# A nanobody against archaeal translation initiation factor 1A

Target, translation initiation factor 1A from a Thermoprotei archaeon: MVKQVPEEEKQELRLPSEWEVVGVVTKLLGYDRLEVKCADGHTRIARIPGRFKKKVWFREGDIVLVAPWDFQAKSKADVVWRYSRDEVRELDKMGMLKFLETR

Starting nanobody: QVQLQESGGGLVQPGGSLRLSCAASGSTSSPFLMGWYRQAPGKQREQVATILSNGLAYYADSVKGRFTISRDNAKNTVYLQMNSLKPEDTAVYYCNAITTVTPRSYTRSWGQGTQVTVSS

The predicted pose of the binder on its target:
């Protein structure tokens, strides 16, 4: 019996790199800045890069990926990604959203 | 591609301890995420503890303070130290790993499971 090998099934989700961290938007601060409570326990002021302006609207409760700055890494970050509802569901299945349950 | 082998399960009395181990093979780099799930008869599989390659760990509320997850990236092995075990911890415990394929893609692998039974 010859089994035809299917094309590789690809599961797509932007996962954090070594220096990136998942967080939740807790406040909209104006001037393209967000307050983000992050999974590593730090709350950061995250800058919204220009590539998101005009295309992405951030709201409190959004799950985002941030990249802490090299300097002031515990308090400052750039927004890298905003997760869709489906992507949030996948992060949840991985156990990566448990930080939302604790303060 | 990635194969997961659990060990360390068994029968223990309430209040006892067990340490589960899970080794990943078939990959040259550390998995992005390793973790433990469990499934009791008649229940859905639930997340127990998860740890990222950078050491950031997450726990289900039901096990916080009793269970500790750790990993050895050099051995691609994850551990679950289970203390103060209760009968409700009785389940098959499954190891899980997430390995990145490209910057935006991953695969998920599961072990075969190891039985933990907490009984008087």
């Amino acid at each position: 019996m010859v089994k035809q090998v299917p094309e590789e099934e690809k599961q797509e989700l932007r996962l954090p790199s070594e220096w990136e961290v998942v967080g939740v938007v807790t406040k909209l601060l104006g001037y393209d800045r967000l307050e983000v409570k992050c999974a590593d326990g730090h709350t950061r002021i995250a800058r919204i890069p220009g590539r998101f302006k005009k295309k992405v609207w951030f709201r409190e409760g959004d799950i985002v990926l941030v990249a802490p700055w090299d300097f002031q890494a515990k308090s400052k970050a750039d927004v890298v990604w905003r997760y869709s509802r489906d992507e949030v569901r996948e992060l949840d299945k991985m156990g990566m959203l448990k930080f939302l349950e604790t303060r | 591609q990635v194969q997961l082998q659990e060990s360390g399960g068994g029968l223990v009395q309430p209040g006892g301890s067990l340490r589960l181990s899970c080794a990943a093979s078939g990959s040259t780099s550390s998995p992005f995420l390793m973790g433990w799930y469990r499934q009791a008869p008649g229940k859905q599989r639930e997340q127990v503890a998860t740890i990222l390659s950078n050491g950031l760990a997450y726990y289900a509320d039901s096990v916080k303070g009793r269970f500790t997850i750790s990993r050895d990236n050099a051995k691609n092995t994850v551990y679950l130290q289970m203390n103060s075990l209760k009968p409700e911890d009785t389940a098959v415990y499954y190891c899980n790993a997430i390995t990145t394929v490209t910057p935006r893609s991953y695969t998920r692998s599961w072990g075969q499971g190891t039985q933990v039974t907490v009984s008087s």

The site combines the target's loop residues E9 to E18, A39 and D40, strand residue W81, and a helix end and loop spanning E90 to K98. All structures and binding changes here are computed by a model, not measured. Numbering is sequential along each chain, without an antibody scheme. Each variant alters the nanobody and is compared with the parent sequence, the best design up to that point.

## CDR1 and its neighbors

Q: What does F32L do in CDR1?

A: It ranks worse. F32 lies against the target's L15, P16 and M96. The smaller leucine may cover this nonpolar patch less well, but the model finds no reliable pose to confirm that.

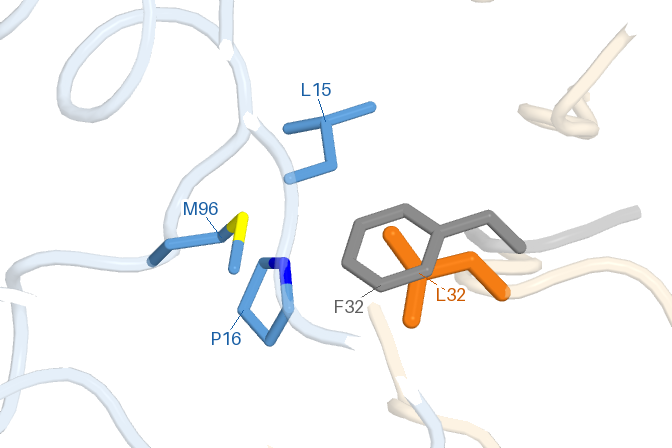
F32L near the target's L15, P16 and M96, with the old side chain gray, the new one orange and target residues blue. Dashes in these pictures mark polar contacts in a single prediction; only those that persist from model to model count as bonds in the text.

Q: How does F32K compare?

A: Predicted affinity holds about level, and the parent stays. K32 keeps contact with the target's L15 and hydrogen-bonds to its P16 backbone, while binder S53 bonds to target E18. These gains may offset losses that include contacts with target M96 and K98.

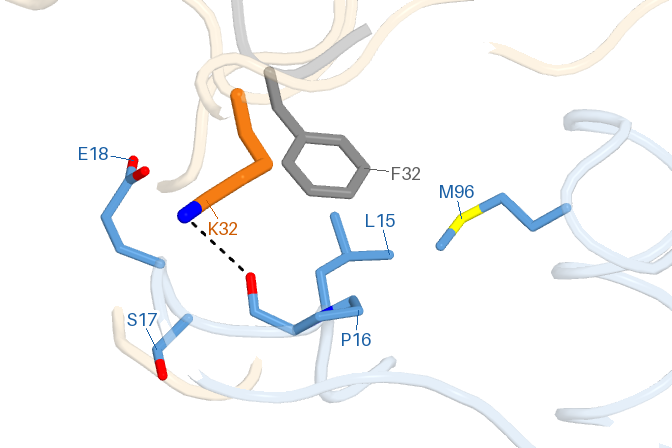
F32K with the target's L15 to E18 and M96.

Q: What about F32Y/L52F/R108Y, one substitution in each CDR?

A: The variant is less likely to bind, by the model. Binder L52 only grazes target M96, as R108 does target K93 and M94. With three new aromatic side chains and an uncertain pose, no single substitution can be blamed.

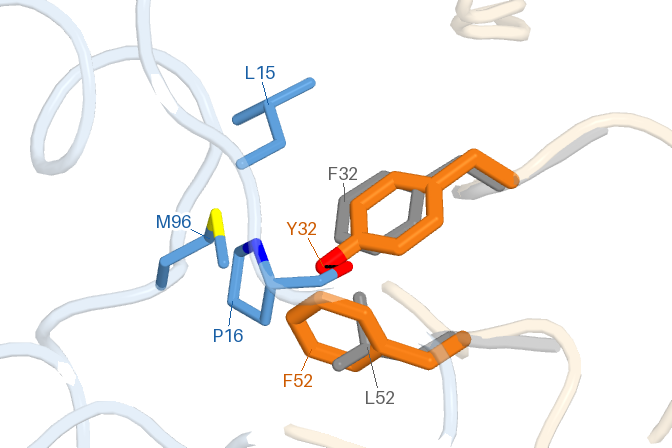
F32Y and L52F near the target's L15, P16 and M96.

Q: What happens with L33F in CDR1?

A: Predicted affinity falls. L33 rests on the target's M96, where a rigid ring may be too bulky, though the variant cannot be placed with confidence.

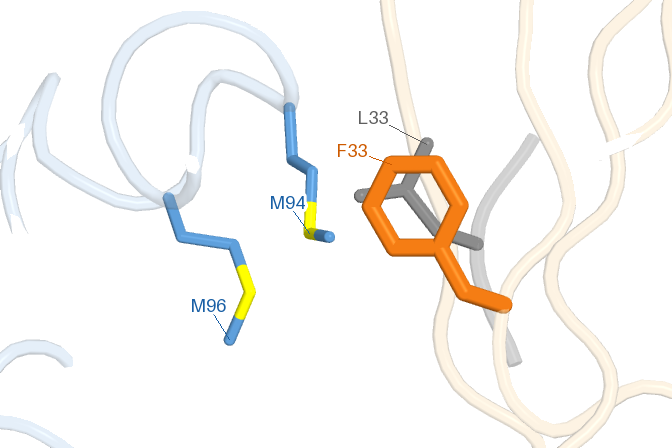
L33F beside the target's M94 and M96.

## CDR2 and CDR3

Q: How does Y58F/R104W fare?

A: It ranks better and becomes the parent sequence. In CDR2, F58 keeps tyrosine's contacts with target A39, M96 and K98 and adds G95. In CDR3, W104 retains the backbone hydrogen bond to target L13 and the contact with W81, and lies along the target's R14, where arginine had brought like charges together. Binder P103 also gains a backbone bond to target L15. Relieving repulsion plausibly helps, but either substitution could be responsible.

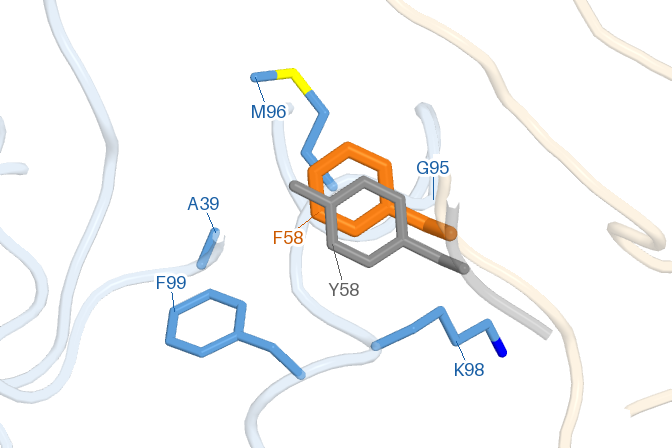
Y58F among the target's A39, G95, M96, K98 and F99.

Q: What follows from L52F/Y106Q?

A: The pair is predicted to be very damaging, and no dependable pose emerges. Binder Y106 nestles among target Q11, L13, L15 and M94 and hydrogen-bonds to E90. Glutamine probably cannot replace that broad ring, although L52F may contribute too.

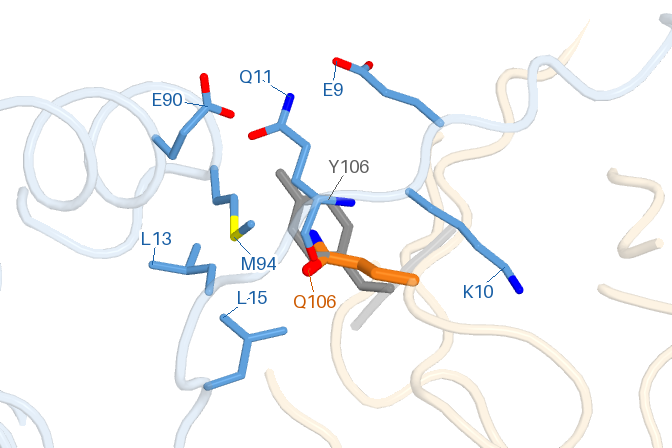
Y106Q, laid onto the parent's pose, with target residues including Q11, L13, L15, E90 and M94.

Q: And F58W/T107K?

A: This variant ranks far worse. It enlarges the ring facing the target's A39, G95, M96 and K98, and puts a long, charged side chain where binder T107 meets target E8. The pose is too uncertain to separate their effects.

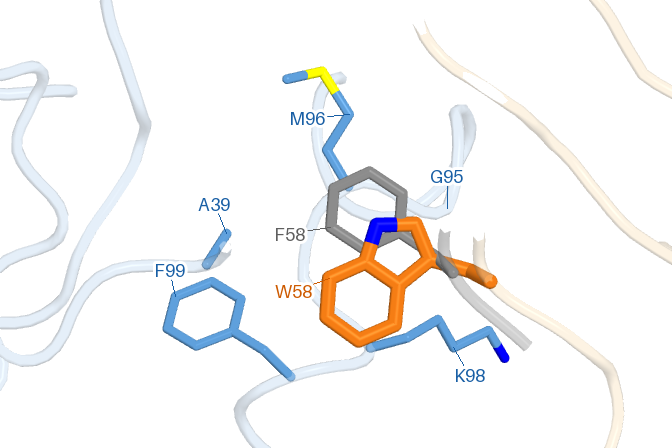
F58W with the target's A39, G95, M96, K98 and F99.

## Binder positions 32, 58 and 104

Q: What is the effect of F32I/F58Y?

A: Predicted affinity drops. Y58 touches the same target residues as F58, while I32 keeps L15 but loses P16 and M96. That lost coverage may outweigh a new backbone bond from binder R108 to target E9, though the restored hydroxyl at 58 could also matter.

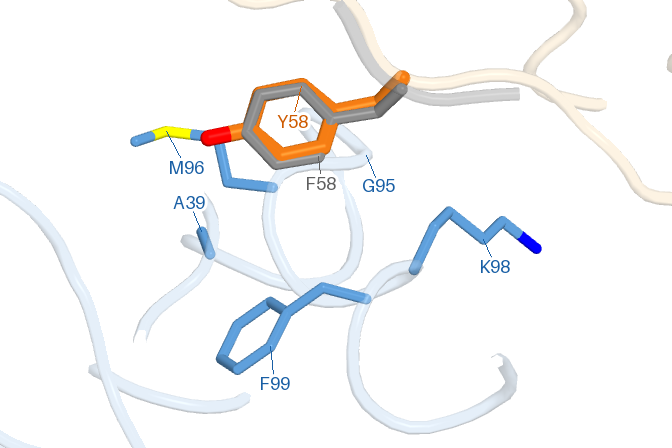
F58Y beside the target's A39, G95, M96, K98 and F99.

Q: Where does F32R land?

A: It is predicted to be advantageous and is carried forward. R32 leaves the target's L15 and M96, hydrogen-bonds to the P16 backbone and lies against S17. Binder S53 gains a bond to target E18, while P103 loses its bond to target L15. Lysine made the same P16 bond without improving the ranking, so arginine's reach to S17, or the changed parent, may explain the difference.

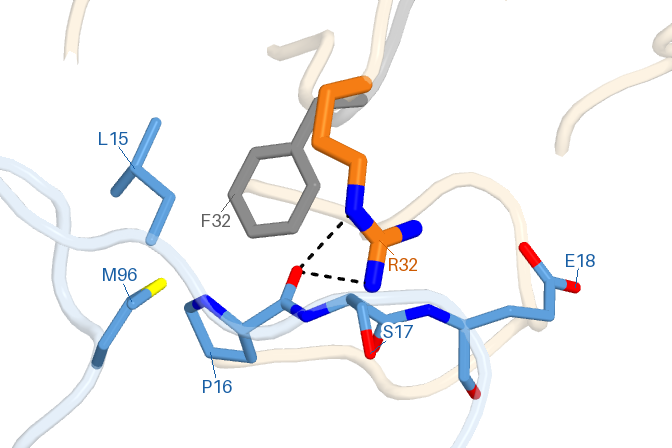
F32R with the target's L15 to E18 and M96.

Q: What does W104F do next?

A: Predicted affinity rises, giving a new parent. In the R32 design, W104 no longer touches target W81. F104 regains that contact while keeping the target's R14 and the L13 backbone bond, and binder L52 settles against target M96. The smaller ring seems to fit this arrangement more closely.

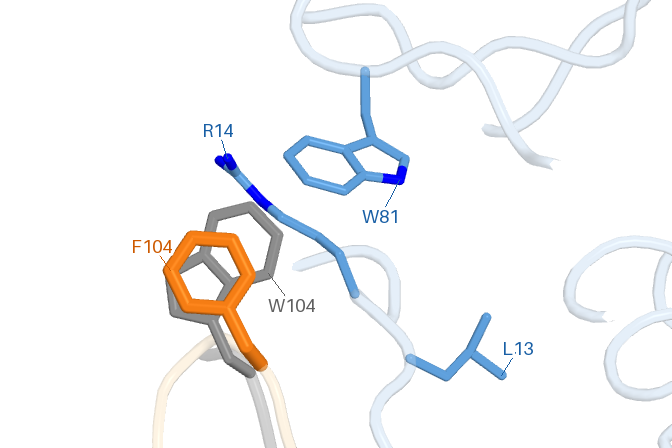
W104F near the target's L13, R14 and W81.

## The CDR1 and CDR2 surface

Q: How does L33F behave in this parent?

A: It ranks far worse. L33 now sits on the target's M94, and F33 trades that for L15, P16 and M96. Binder P103 and W110 also gain contacts, with target R14 and Q4. The ring may force a less favorable arrangement despite the extra contacts.

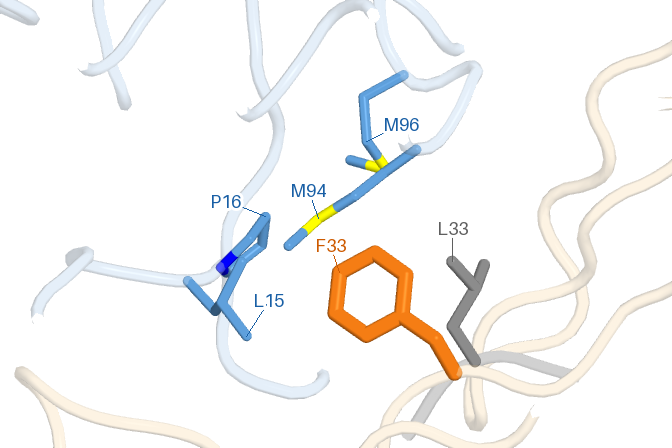
L33F with the target's L15, P16, M94 and M96.

Q: What about F58W alone?

A: Predicted affinity falls sharply, with no trustworthy pose. Tryptophan is thus unfavorable even without T107K, perhaps because the space between the target's A39 and K98 accommodates only a single ring.

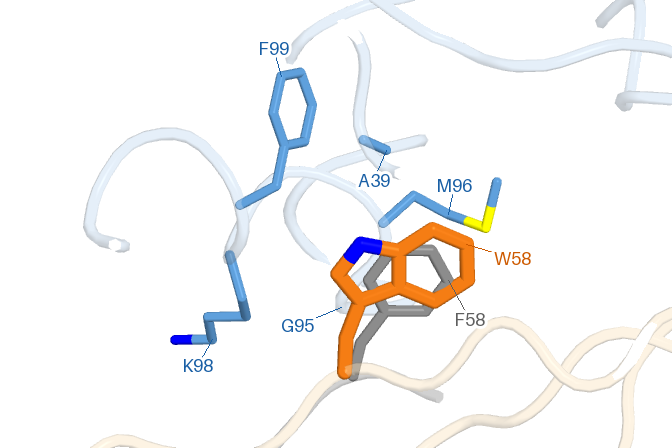
F58W amid the target's A39, G95, M96, K98 and F99.

Q: How does N54R/L56R/Y59I fare in CDR2?

A: It is much less likely to bind, by the model. In the parent, N54 hydrogen-bonds to the target's E18 backbone, L56 covers its A39 and D40, and Y59 only brushes its K98. Arginines might seem suited to these acidic neighbors, but could disrupt the existing fit. The unresolved pose leaves the cause open.

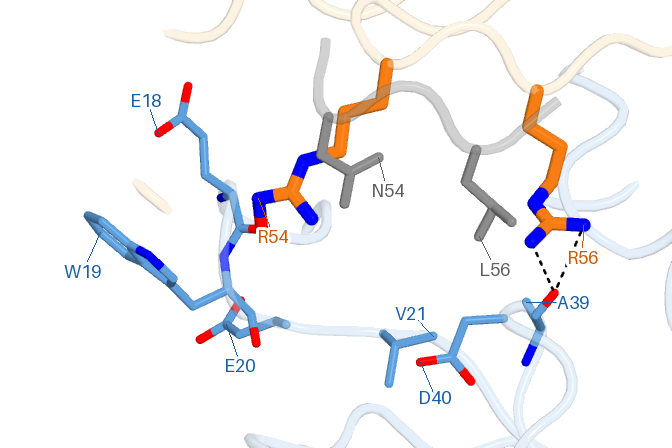
L56R and N54R near the target's E18 to V21, A39 and D40.

## CDR3 and its surroundings

Q: What comes of L33M/F104L?

A: The model predicts severe damage. M33 still touches target M94, and L104 keeps the contacts with target L13, R14 and W81, so the contacts do not explain the result. Losing the flat ring at 104 is one possibility, and methionine's flexibility is another.

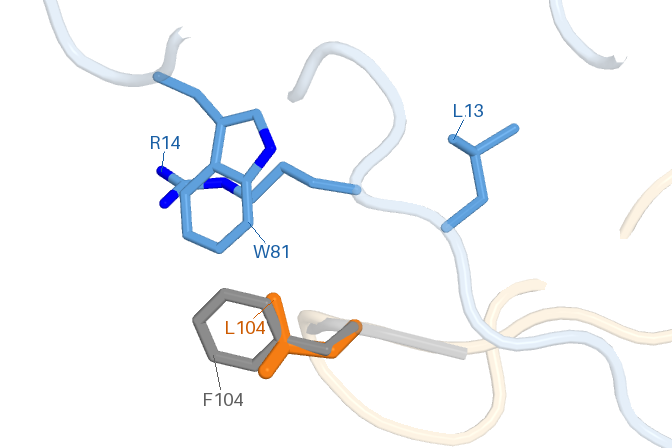
F104L with the target's L13, R14 and W81.

Q: And F104W/S105T/R108G?

A: It ranks better and replaces the parent. W104 keeps target L13 and R14 but loses W81. T105 presses against target E12, which serine only skimmed, and position 108 swaps slight contact with target M94 for slight contact with E9. Since phenylalanine earlier outranked tryptophan at 104, the gain may come from the other substitutions or from the combination.

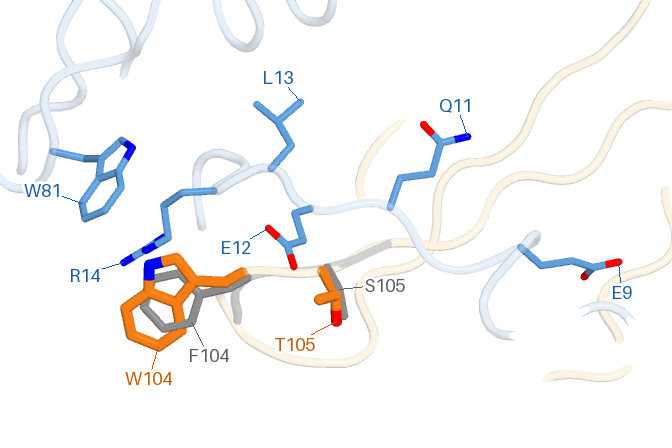
F104W and S105T near the target's E9, Q11 to R14 and W81.

Q: What does P103T do?

A: Predicted affinity falls steeply. P103 leans on the target's R14, whereas T103 scarcely reaches its E12. Binder R32 and Y37 lose their hydrogen bonds to the target's P16 and K93 backbones, and binder F58 loses target K98. New contacts with target L15 and P16 apparently do not compensate. Proline probably holds CDR3 in a shape that seats the whole interface.

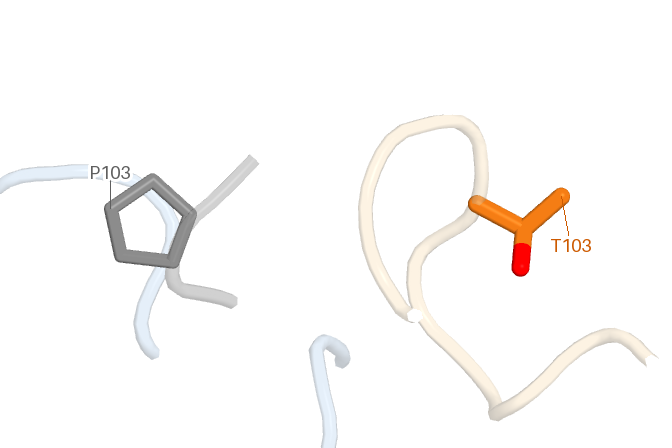
P103T, with the parent laid onto the variant's pose and no target residue close enough to be drawn.

Q: How does G108N compare?

A: It is predicted to be tolerated, ranking about the same, so G108 stays. N108 adds a faint touch of target Q11 to that of E9, while binder T105 loses its contact with target E12. Position 108 appears peripheral.

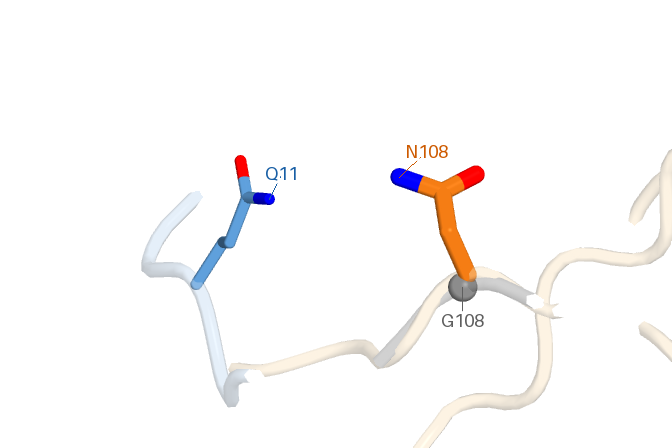
G108N beside the target's Q11.

Q: What happens with Y59W/T107N?

A: It ranks much worse, and its pose is uncertain. Binder Y59 hardly meets target K98, while T107 now lies against target E9 and K10. Losing threonine's branched shape or adding bulk at 59 could each be responsible.

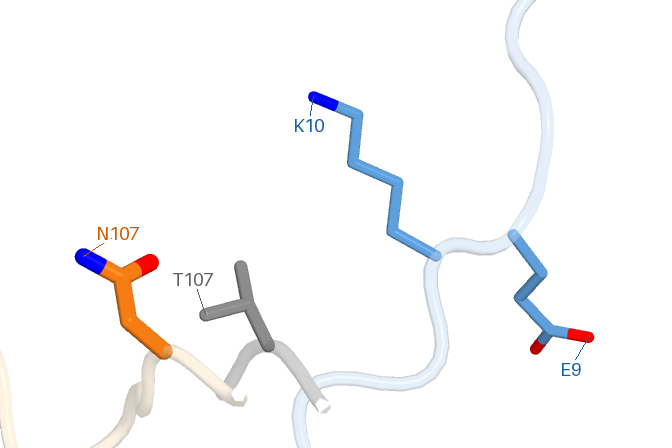
T107N near the target's E9 and K10.

## The whole interface

The best design carries F32R/Y58F/R104W/S105T/R108G. It ranks far better than the start, and its predicted interface is confident.

Final nanobody: QVQLQESGGGLVQPGGSLRLSCAASGSTSSPRLMGWYRQAPGKQREQVATILSNGLAFYADSVKGRFTISRDNAKNTVYLQMNSLKPEDTAVYYCNAITTVTPWTYTGSWGQGTQVTVSS

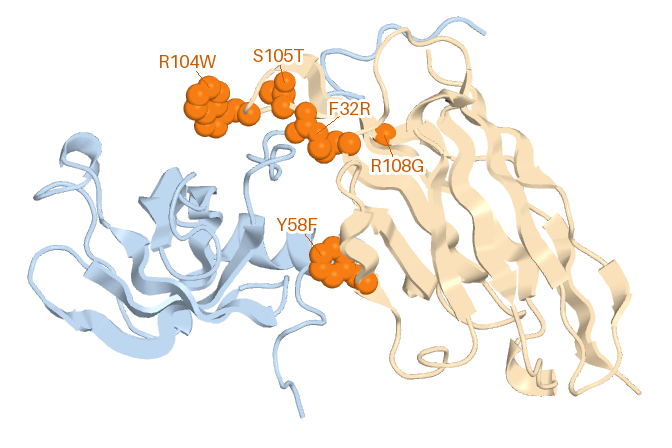
The final complex, with the target pale blue, the binder pale orange and side chains that differ from the start as orange spheres.

The predictions favor a CDR3 that runs along the target's E9 to L15, with backbone hydrogen bonds from binder 104 to target L13 and binder 106 to target Q11. They favor proline at 103, an aromatic ring at 104 against the target's R14, and Y106 covering its L13, L15 and M94. Threonines at 105 and 107 fit this stretch, although neither was tested alone.

In CDR1, the model prefers arginine at 32, reaching the target's P16 backbone and S17, and leucine at 33 against its M94. In CDR2, it favors a single ring at 58 over the target's A39, G95, M96 and K98, with L56 covering its A39 and D40. Binder Y37, T50 and N54 add hydrogen bonds to the target's backbone at K93, M94 and E18.

The clearest substitutions to avoid, by these predictions, are F32L, L33F, F58W and P103T. Replacing Y106 or T107, putting leucine at 104, and adding bulk or positive charge to CDR2 at 52, 54 or 56 also look risky, though those were tried only in combination.